# Reshaping a minibinder for a Paramecium PX domain protein

The starting design is a 75-residue minibinder that meets its target, a PX domain-containing protein from Paramecium, with two helices and a sheet edge.

Target: MYSISISNFFFNNSKVEYIVKFEGQDETFLSKYRYSQLKALDDQLGKTKVEKPKFPKRSLFVKTNQNLSRVQDRQIKLNKYFEQLCMISSTMDCCIIQEFIRDAKRNIFVTEIARN

Starting binder: MSEDEIARRLFYRVRDRNAARIKAALGSPNAELEEVGGDDNGLYLKVRDPDTGETARIPLPHAEFDRILDEVLAE

Modelled complex:
Amino acid sequence: MYSISISNFFFNNSKVEYIVKFEGQDETFLSKYRYSQLKALDDQLGKTKVEKPKFPKRSLFVKTNQNLSRVQDRQIKLNKYFEQLCMISSTMDCCIIQEFIRDAKRNIFVTEIARN
Amino acid sequence: MSEDEIARRLFYRVRDRNAARIKAALGSPNAELEEVGGDDNGLYLKVRDPDTGETARIPLPHAEFDRILDEVLAE
């Protein structure tokens, strides 16, 4: 069984991406996804009758608390979505989620070592 | 406006407004902004020297980021 979490986001000259962490019993790995790819996963789940949490809105206009940026707020909401999803064993066992995890294993993201 | 276009405009505007900080981060006139990101510690700029591959992170105040985002969204 895996837990799925998001603690980072970044953007470059073309897109916003989220670092998704997968933690299994014997392995931990990272993959990189755009909002639209995570939305597509949620859309696939929505076509079935599985229990799932509400997926965060696409808009960057939502006000945050005074200590967080709007993009950080979305990252936090996406993390909460996956945290709640992981609490639903029947949904985590479905083929859509299992396929998502397998696909992530084929596209592992390697973090560069930062130097000052 | 699409999220990708918003991200593009944000990236270049952040780069332009922080040009001096980017060069200073590695002591290099060739230093480039590679990414803008956020984690549990806050927002940051990741800077790379394309000649050496060396990188550094410098903080980005969230108020500056939100102000720039508001400007981009008004376009």

The binder's first strand pairs with the target's backbone at Phe9 and Phe11. Its first helix lies along the target's loop from Asn12 to Lys15, and its second covers target Ser69, Arg70 and Val71. All structures and binding effects here are computed, and none has been checked by experiment. Each step swaps binder residues in the running best.

## The helices and the strand edge

Step 1. If the binder takes on F65Y, its engagement with the target will likely be severely impaired. Binder Phe65 rests against target Phe11, Ser69 and Val71, whereas the tyrosine variant cannot be placed with confidence. This largely greasy site may have no room or partner for a hydroxyl.

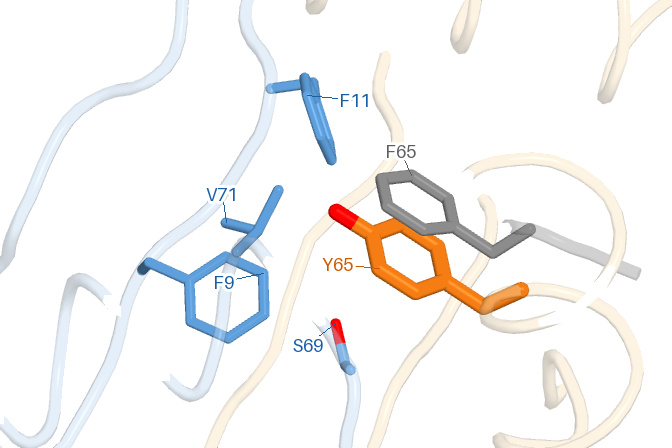
F65Y beside target Phe9, Phe11, Ser69 and Val71, with the old side chain gray, the new one orange and target residues blue. The close-ups each come from a single predicted structure, whose polar contacts are dashed; a bond that most other predictions lack is treated as absent in the text.

Step 2. The A7I variant is a keeper, predicted to bind far better. Binder Ala7 touches target Lys15, while isoleucine reaches target Phe11, Ser14 and Val16. The larger, branched hydrocarbon probably fills space that a methyl group leaves empty.

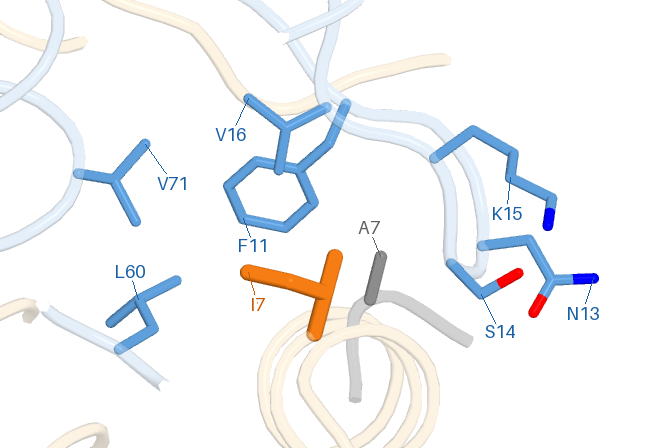
A7I among target Phe11, Ser14, Lys15 and Val16.

Step 3. Provided E35H and D66E are present, the binder's hold is expected to tighten, and both join the running best. Histidine keeps the contact with target Phe10 and adds Asn12. Binder Asp66 only grazes target Leu68 and Ser69, but the longer glutamate forms a salt bridge with target Arg70 and a hydrogen bond to its backbone. That extra reach is a plausible benefit, though either swap could be responsible.

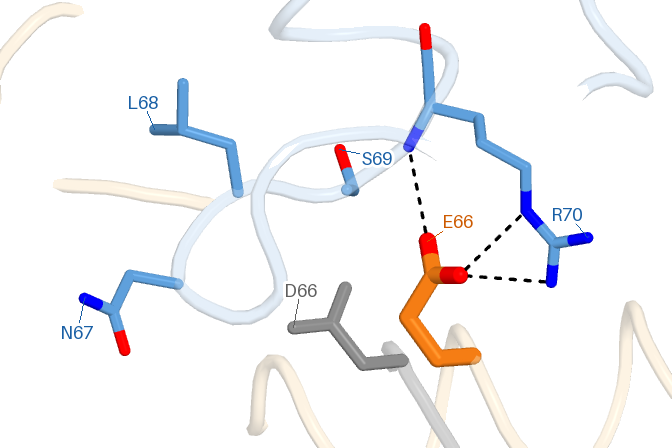
D66E near target Ser69 and Arg70.

Step 4. If the binder takes on F11M and L43F, engagement will likely be much weaker. Binder Phe11 spans target Phe11, Asn12 and Asn13, and methionine keeps only the first. The new binder Phe43 adds target Ser69 and Gln72 to leucine's contact with Phe9. Losing a flat ring against the loop may outweigh those additions, or Phe43 may itself fit poorly.

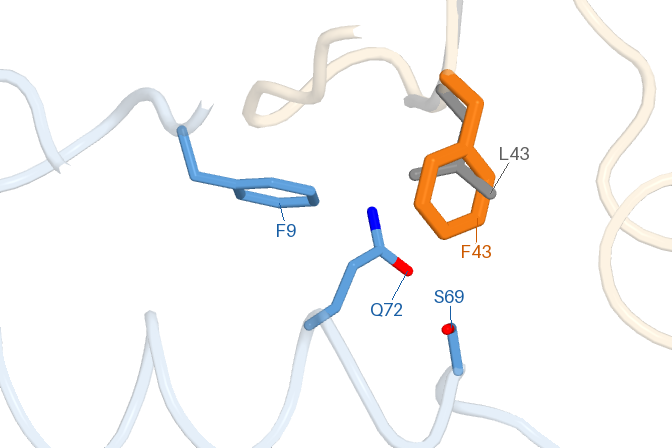
L43F near target Phe9, Ser69 and Gln72.

Step 5. The E3T, I6F and H62W variant is dropped, with far worse predicted binding. Binder Glu3 gives up its salt bridge to target Arg74, position 6 leaves target Phe61, and position 62 leaves target Asn67 to Ser69. The whole binder sits differently, with Thr3 on target Lys21, Phe6 on target Thr28 and Leu30, and Trp62 on target Ile108. These contacts belong to another pose and cannot single out a culprit.

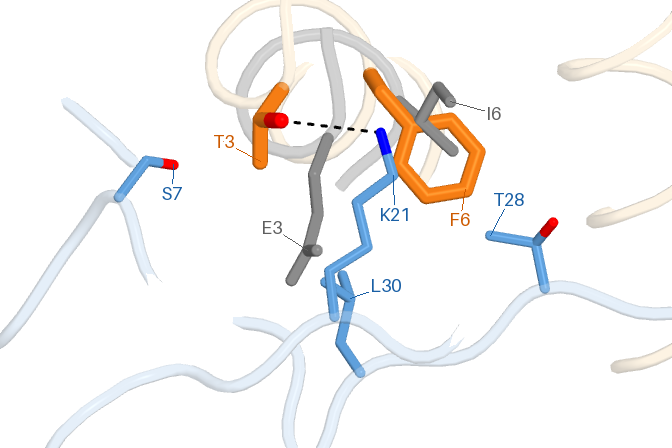
E3T and I6F near target Lys21, Thr28 and Leu30, with the old binder laid onto the new pose.

## The sheet and its flanking contacts

Step 6. Provided G38M, A56Y and R57E are present, the modeled hold tightens, and all three carry forward. Binder Met38 keeps glycine's backbone hydrogen bond to target Phe9 and lays a flexible side chain against Phe9 and Gln72. Binder Tyr56 reaches target Asn116, where alanine has no lasting contact. Position 57 only brushes the target's tail with either charge. Added packing may explain the gain, but the credit cannot be divided.

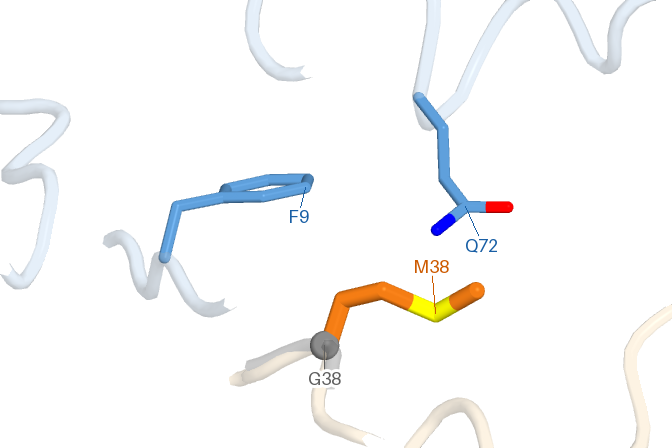
G38M beside target Phe9 and Gln72.

Step 7. If the binder takes on E57Q and D70W, its engagement will likely suffer badly. No reliable pose emerges. Binder Glu57 barely meets the target, whereas binder Asp70 has a salt bridge with target Arg70. Trading that charge for a bulky ring is the more obvious suspect, though neither swap is tried alone.

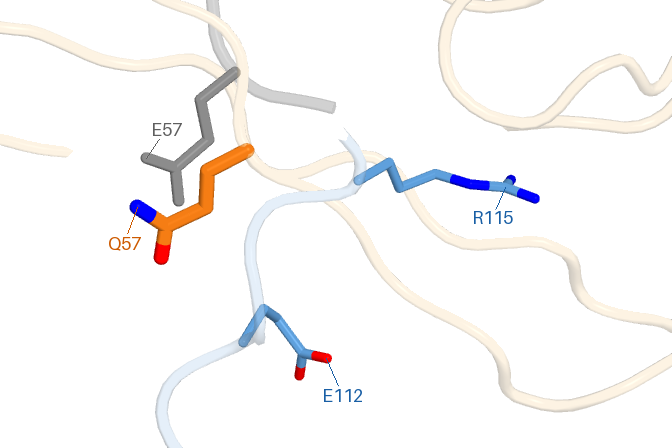
E57Q near target Glu112 and Arg115.

Step 8. The I7A, H35Y and M38G variant is discarded, as it is predicted to bind far worse. Alanine keeps target Lys15 but loses Ser14 and Val16. Glycine retains the strand pairing without the packing on target Phe9 and Gln72. Binder Tyr35 stays on target Phe10 and adds Ile113, which apparently cannot offset the two shortened side chains.

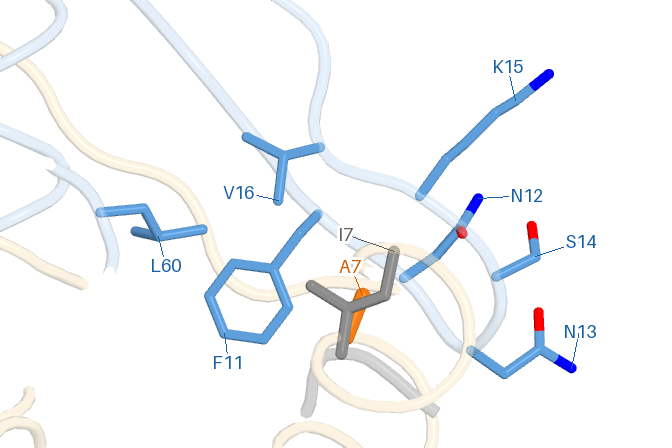
I7A beside target Ser14, Lys15 and Val16.

## Around the target's asparagine loop

Step 9. Provided F11L, Y56M and E66I are present, the hold is expected to loosen sharply. Binder Leu11 gains target Phe11 but loses Asn13, and binder Met56 lets go of target Asn116. Binder Ile66 touches target Asn67 but cannot reproduce glutamate's polar bonds to Arg70. Any of these losses could contribute.

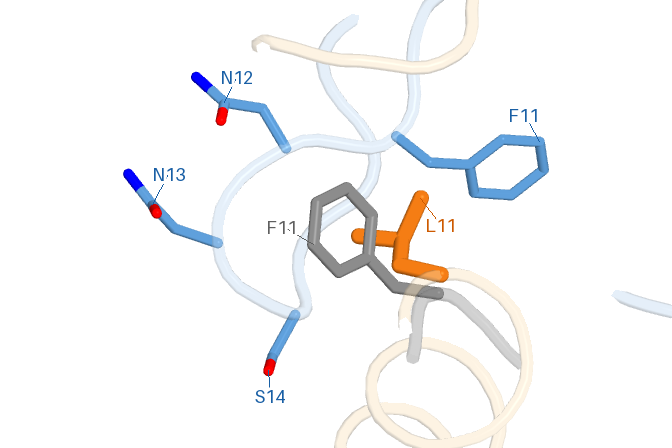
F11L near target Phe11, Asn12 and Asn13.

Step 10. If the binder takes on just I7A and M38G, engagement will likely be greatly impaired. The same side-chain packing disappears as in step 8, and the pose shifts, so H35Y is not needed for a large loss. Step 2 supports a role for binder Ile7, while the share owed to Met38 remains unknown.

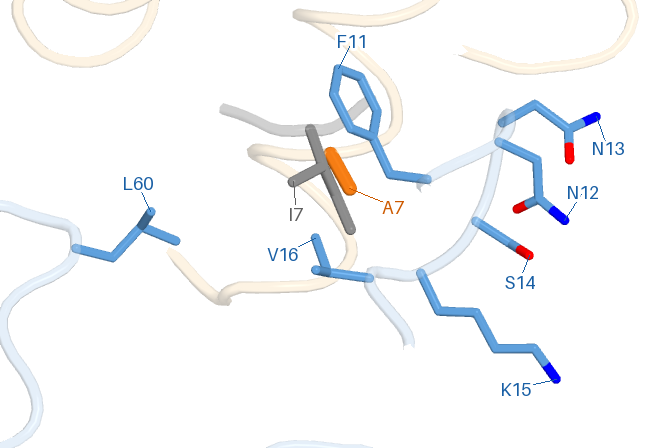
I7A alongside the target's stretch from Phe11 to Val16.

Step 11. The F11I and E34R variant is dropped, with much weaker computed binding. Binder Ile11 touches target Phe11 in place of Asn12 and Asn13. Binder Arg34 forms a salt bridge with target Glu112, where glutamate had only skimmed Asn12. Binder Leu10 also loses target Phe11 and Phe61. A new charge pair seems poor compensation for this disturbed packing.

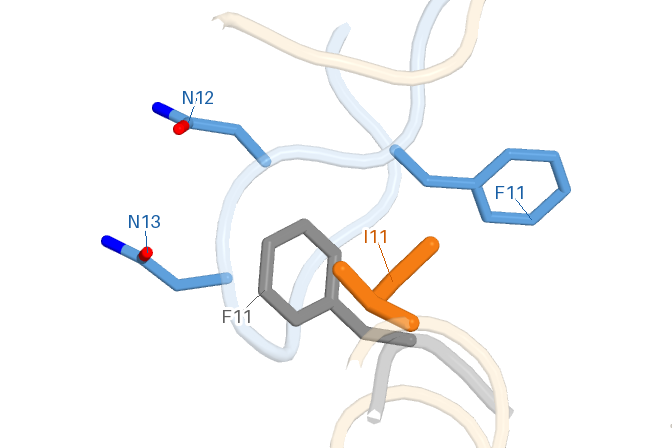
F11I near target Phe11, Asn12 and Asn13.

Step 12. Provided D40N and E66H are present, the predicted hold loosens drastically. The model finds no dependable placement. Binder Asp40 is only marginally in contact with target Ser7 and Asn8, while binder Glu66 bonds to target Arg70. Histidine, like isoleucine, lacks the negative charge that probably suits this spot, although D40N may share the blame.

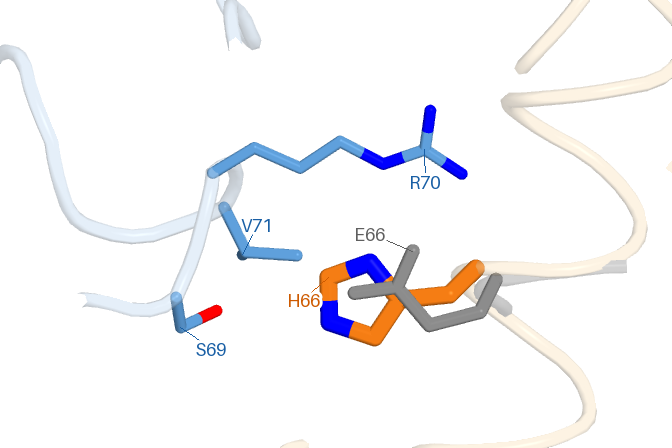
E66H near target Ser69, Arg70 and Val71, with the variant laid onto the earlier design's pose.

Step 13. If the binder takes on F11W and L69F, engagement will likely be far weaker. Tryptophan keeps target Asn12 and Asn13 and adds Phe11. Binder Phe69 keeps leucine's contact with target Phe61 but exchanges Arg70 for Asn67 and Val71. The pose shifts and binder Glu66 loses its backbone bond to target Arg70, suggesting that the extra bulk displaces the binder.

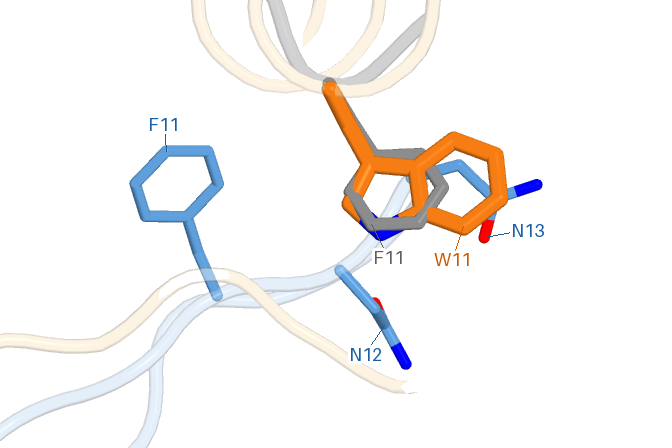
F11W beside target Phe11, Asn12 and Asn13.

## The rim and the target's Arg70

Step 14. The R8E and L73I variant is set aside, predicted to bind worse. Binder position 8 hardly meets target Asn13 either way, and position 73 loses only a glancing touch on target Phe61. The contacts do not explain this decline.

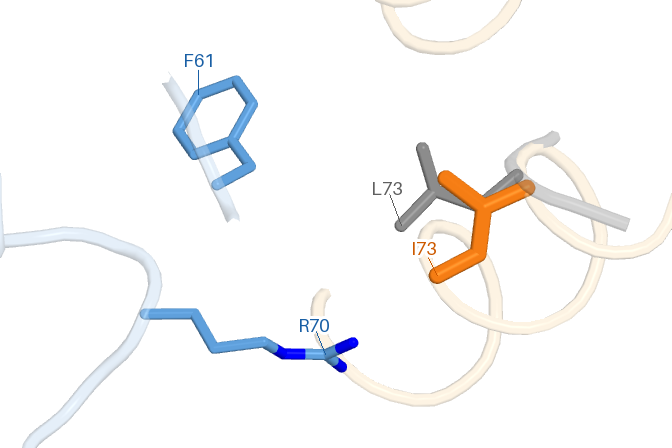
L73I near target Phe61 and Arg70.

Step 15. Provided Y12E is present, the binder's grip is expected to stay about the same. Binder Tyr12 lies against target Asn13 and hydrogen bonds to it, whereas glutamate makes no persistent contact. That interaction appears dispensable, but with nothing gained, the running best keeps tyrosine.

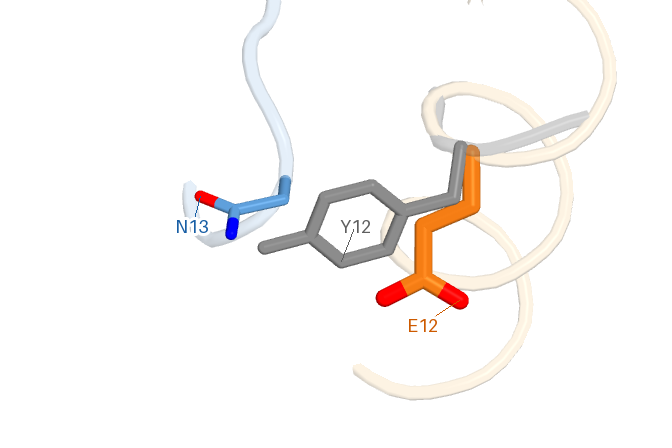
Y12E near target Asn13.

Step 16. If the binder takes on F11Y and L69E, engagement will likely be heavily impaired. Tyrosine retains target Asn12 and Asn13 and adds Phe11. Binder Glu69 leaves target Phe61, forms a salt bridge with target Arg70, and bonds to the backbone of Arg70 and Val71. Meanwhile binder Glu66 loses its own bonds to that arginine. The new acid may merely displace an existing partner while sacrificing hydrophobic contact, though the tyrosine could also hurt.

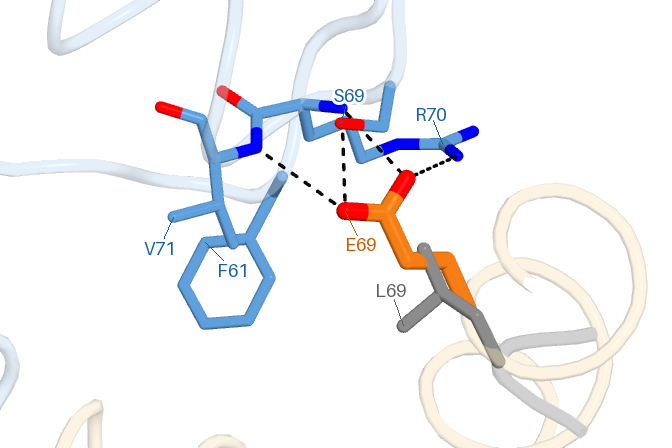
L69E among target Phe61, Ser69, Arg70 and Val71.

## What this target wants

The best design comes from step 6 and carries A7I, E35H, G38M, A56Y, R57E and D66E. Its interface is confidently modeled, and it is predicted to bind far better than the start.

Final binder: MSEDEIIRRLFYRVRDRNAARIKAALGSPNAELEHVGMDDNGLYLKVRDPDTGETYEIPLPHAEFERILDEVLAE

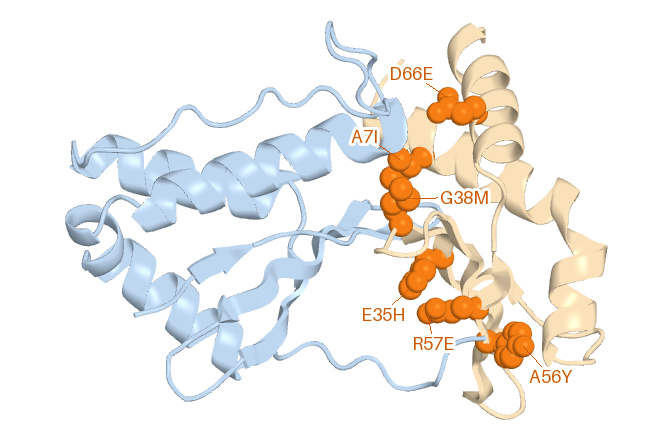
The final complex, with the target pale blue, the binder pale orange and side chains changed from the start shown as orange spheres.

The predictions favor a paired strand flanked by well-fitted hydrophobic side chains. Binder Val36 and Met38 hydrogen bond to the backbone of target Phe11 and Phe9. The clearest single gain is a branched hydrophobe at binder position 7, against target Ser14 to Val16. Binder Leu10, Phe65 and Leu69 cover the patch formed by target Phe11, Phe61 and Val71. Phenylalanine is preferred at binder position 11, although its replacements all come with other swaps.

Around this core, the models favor acids at binder positions 66 and 70 for target Arg70, and at position 3 for target Arg74. Binder His35, Met38 and Tyr56 add packing of uncertain individual value, while position 12 tolerates glutamate.

The predictions argue against a hydroxyl on binder Phe65 and against shrinking position 7. More tentatively, they disfavor removing the acids that face target Arg70, or putting extra bulk or charge at binder position 69.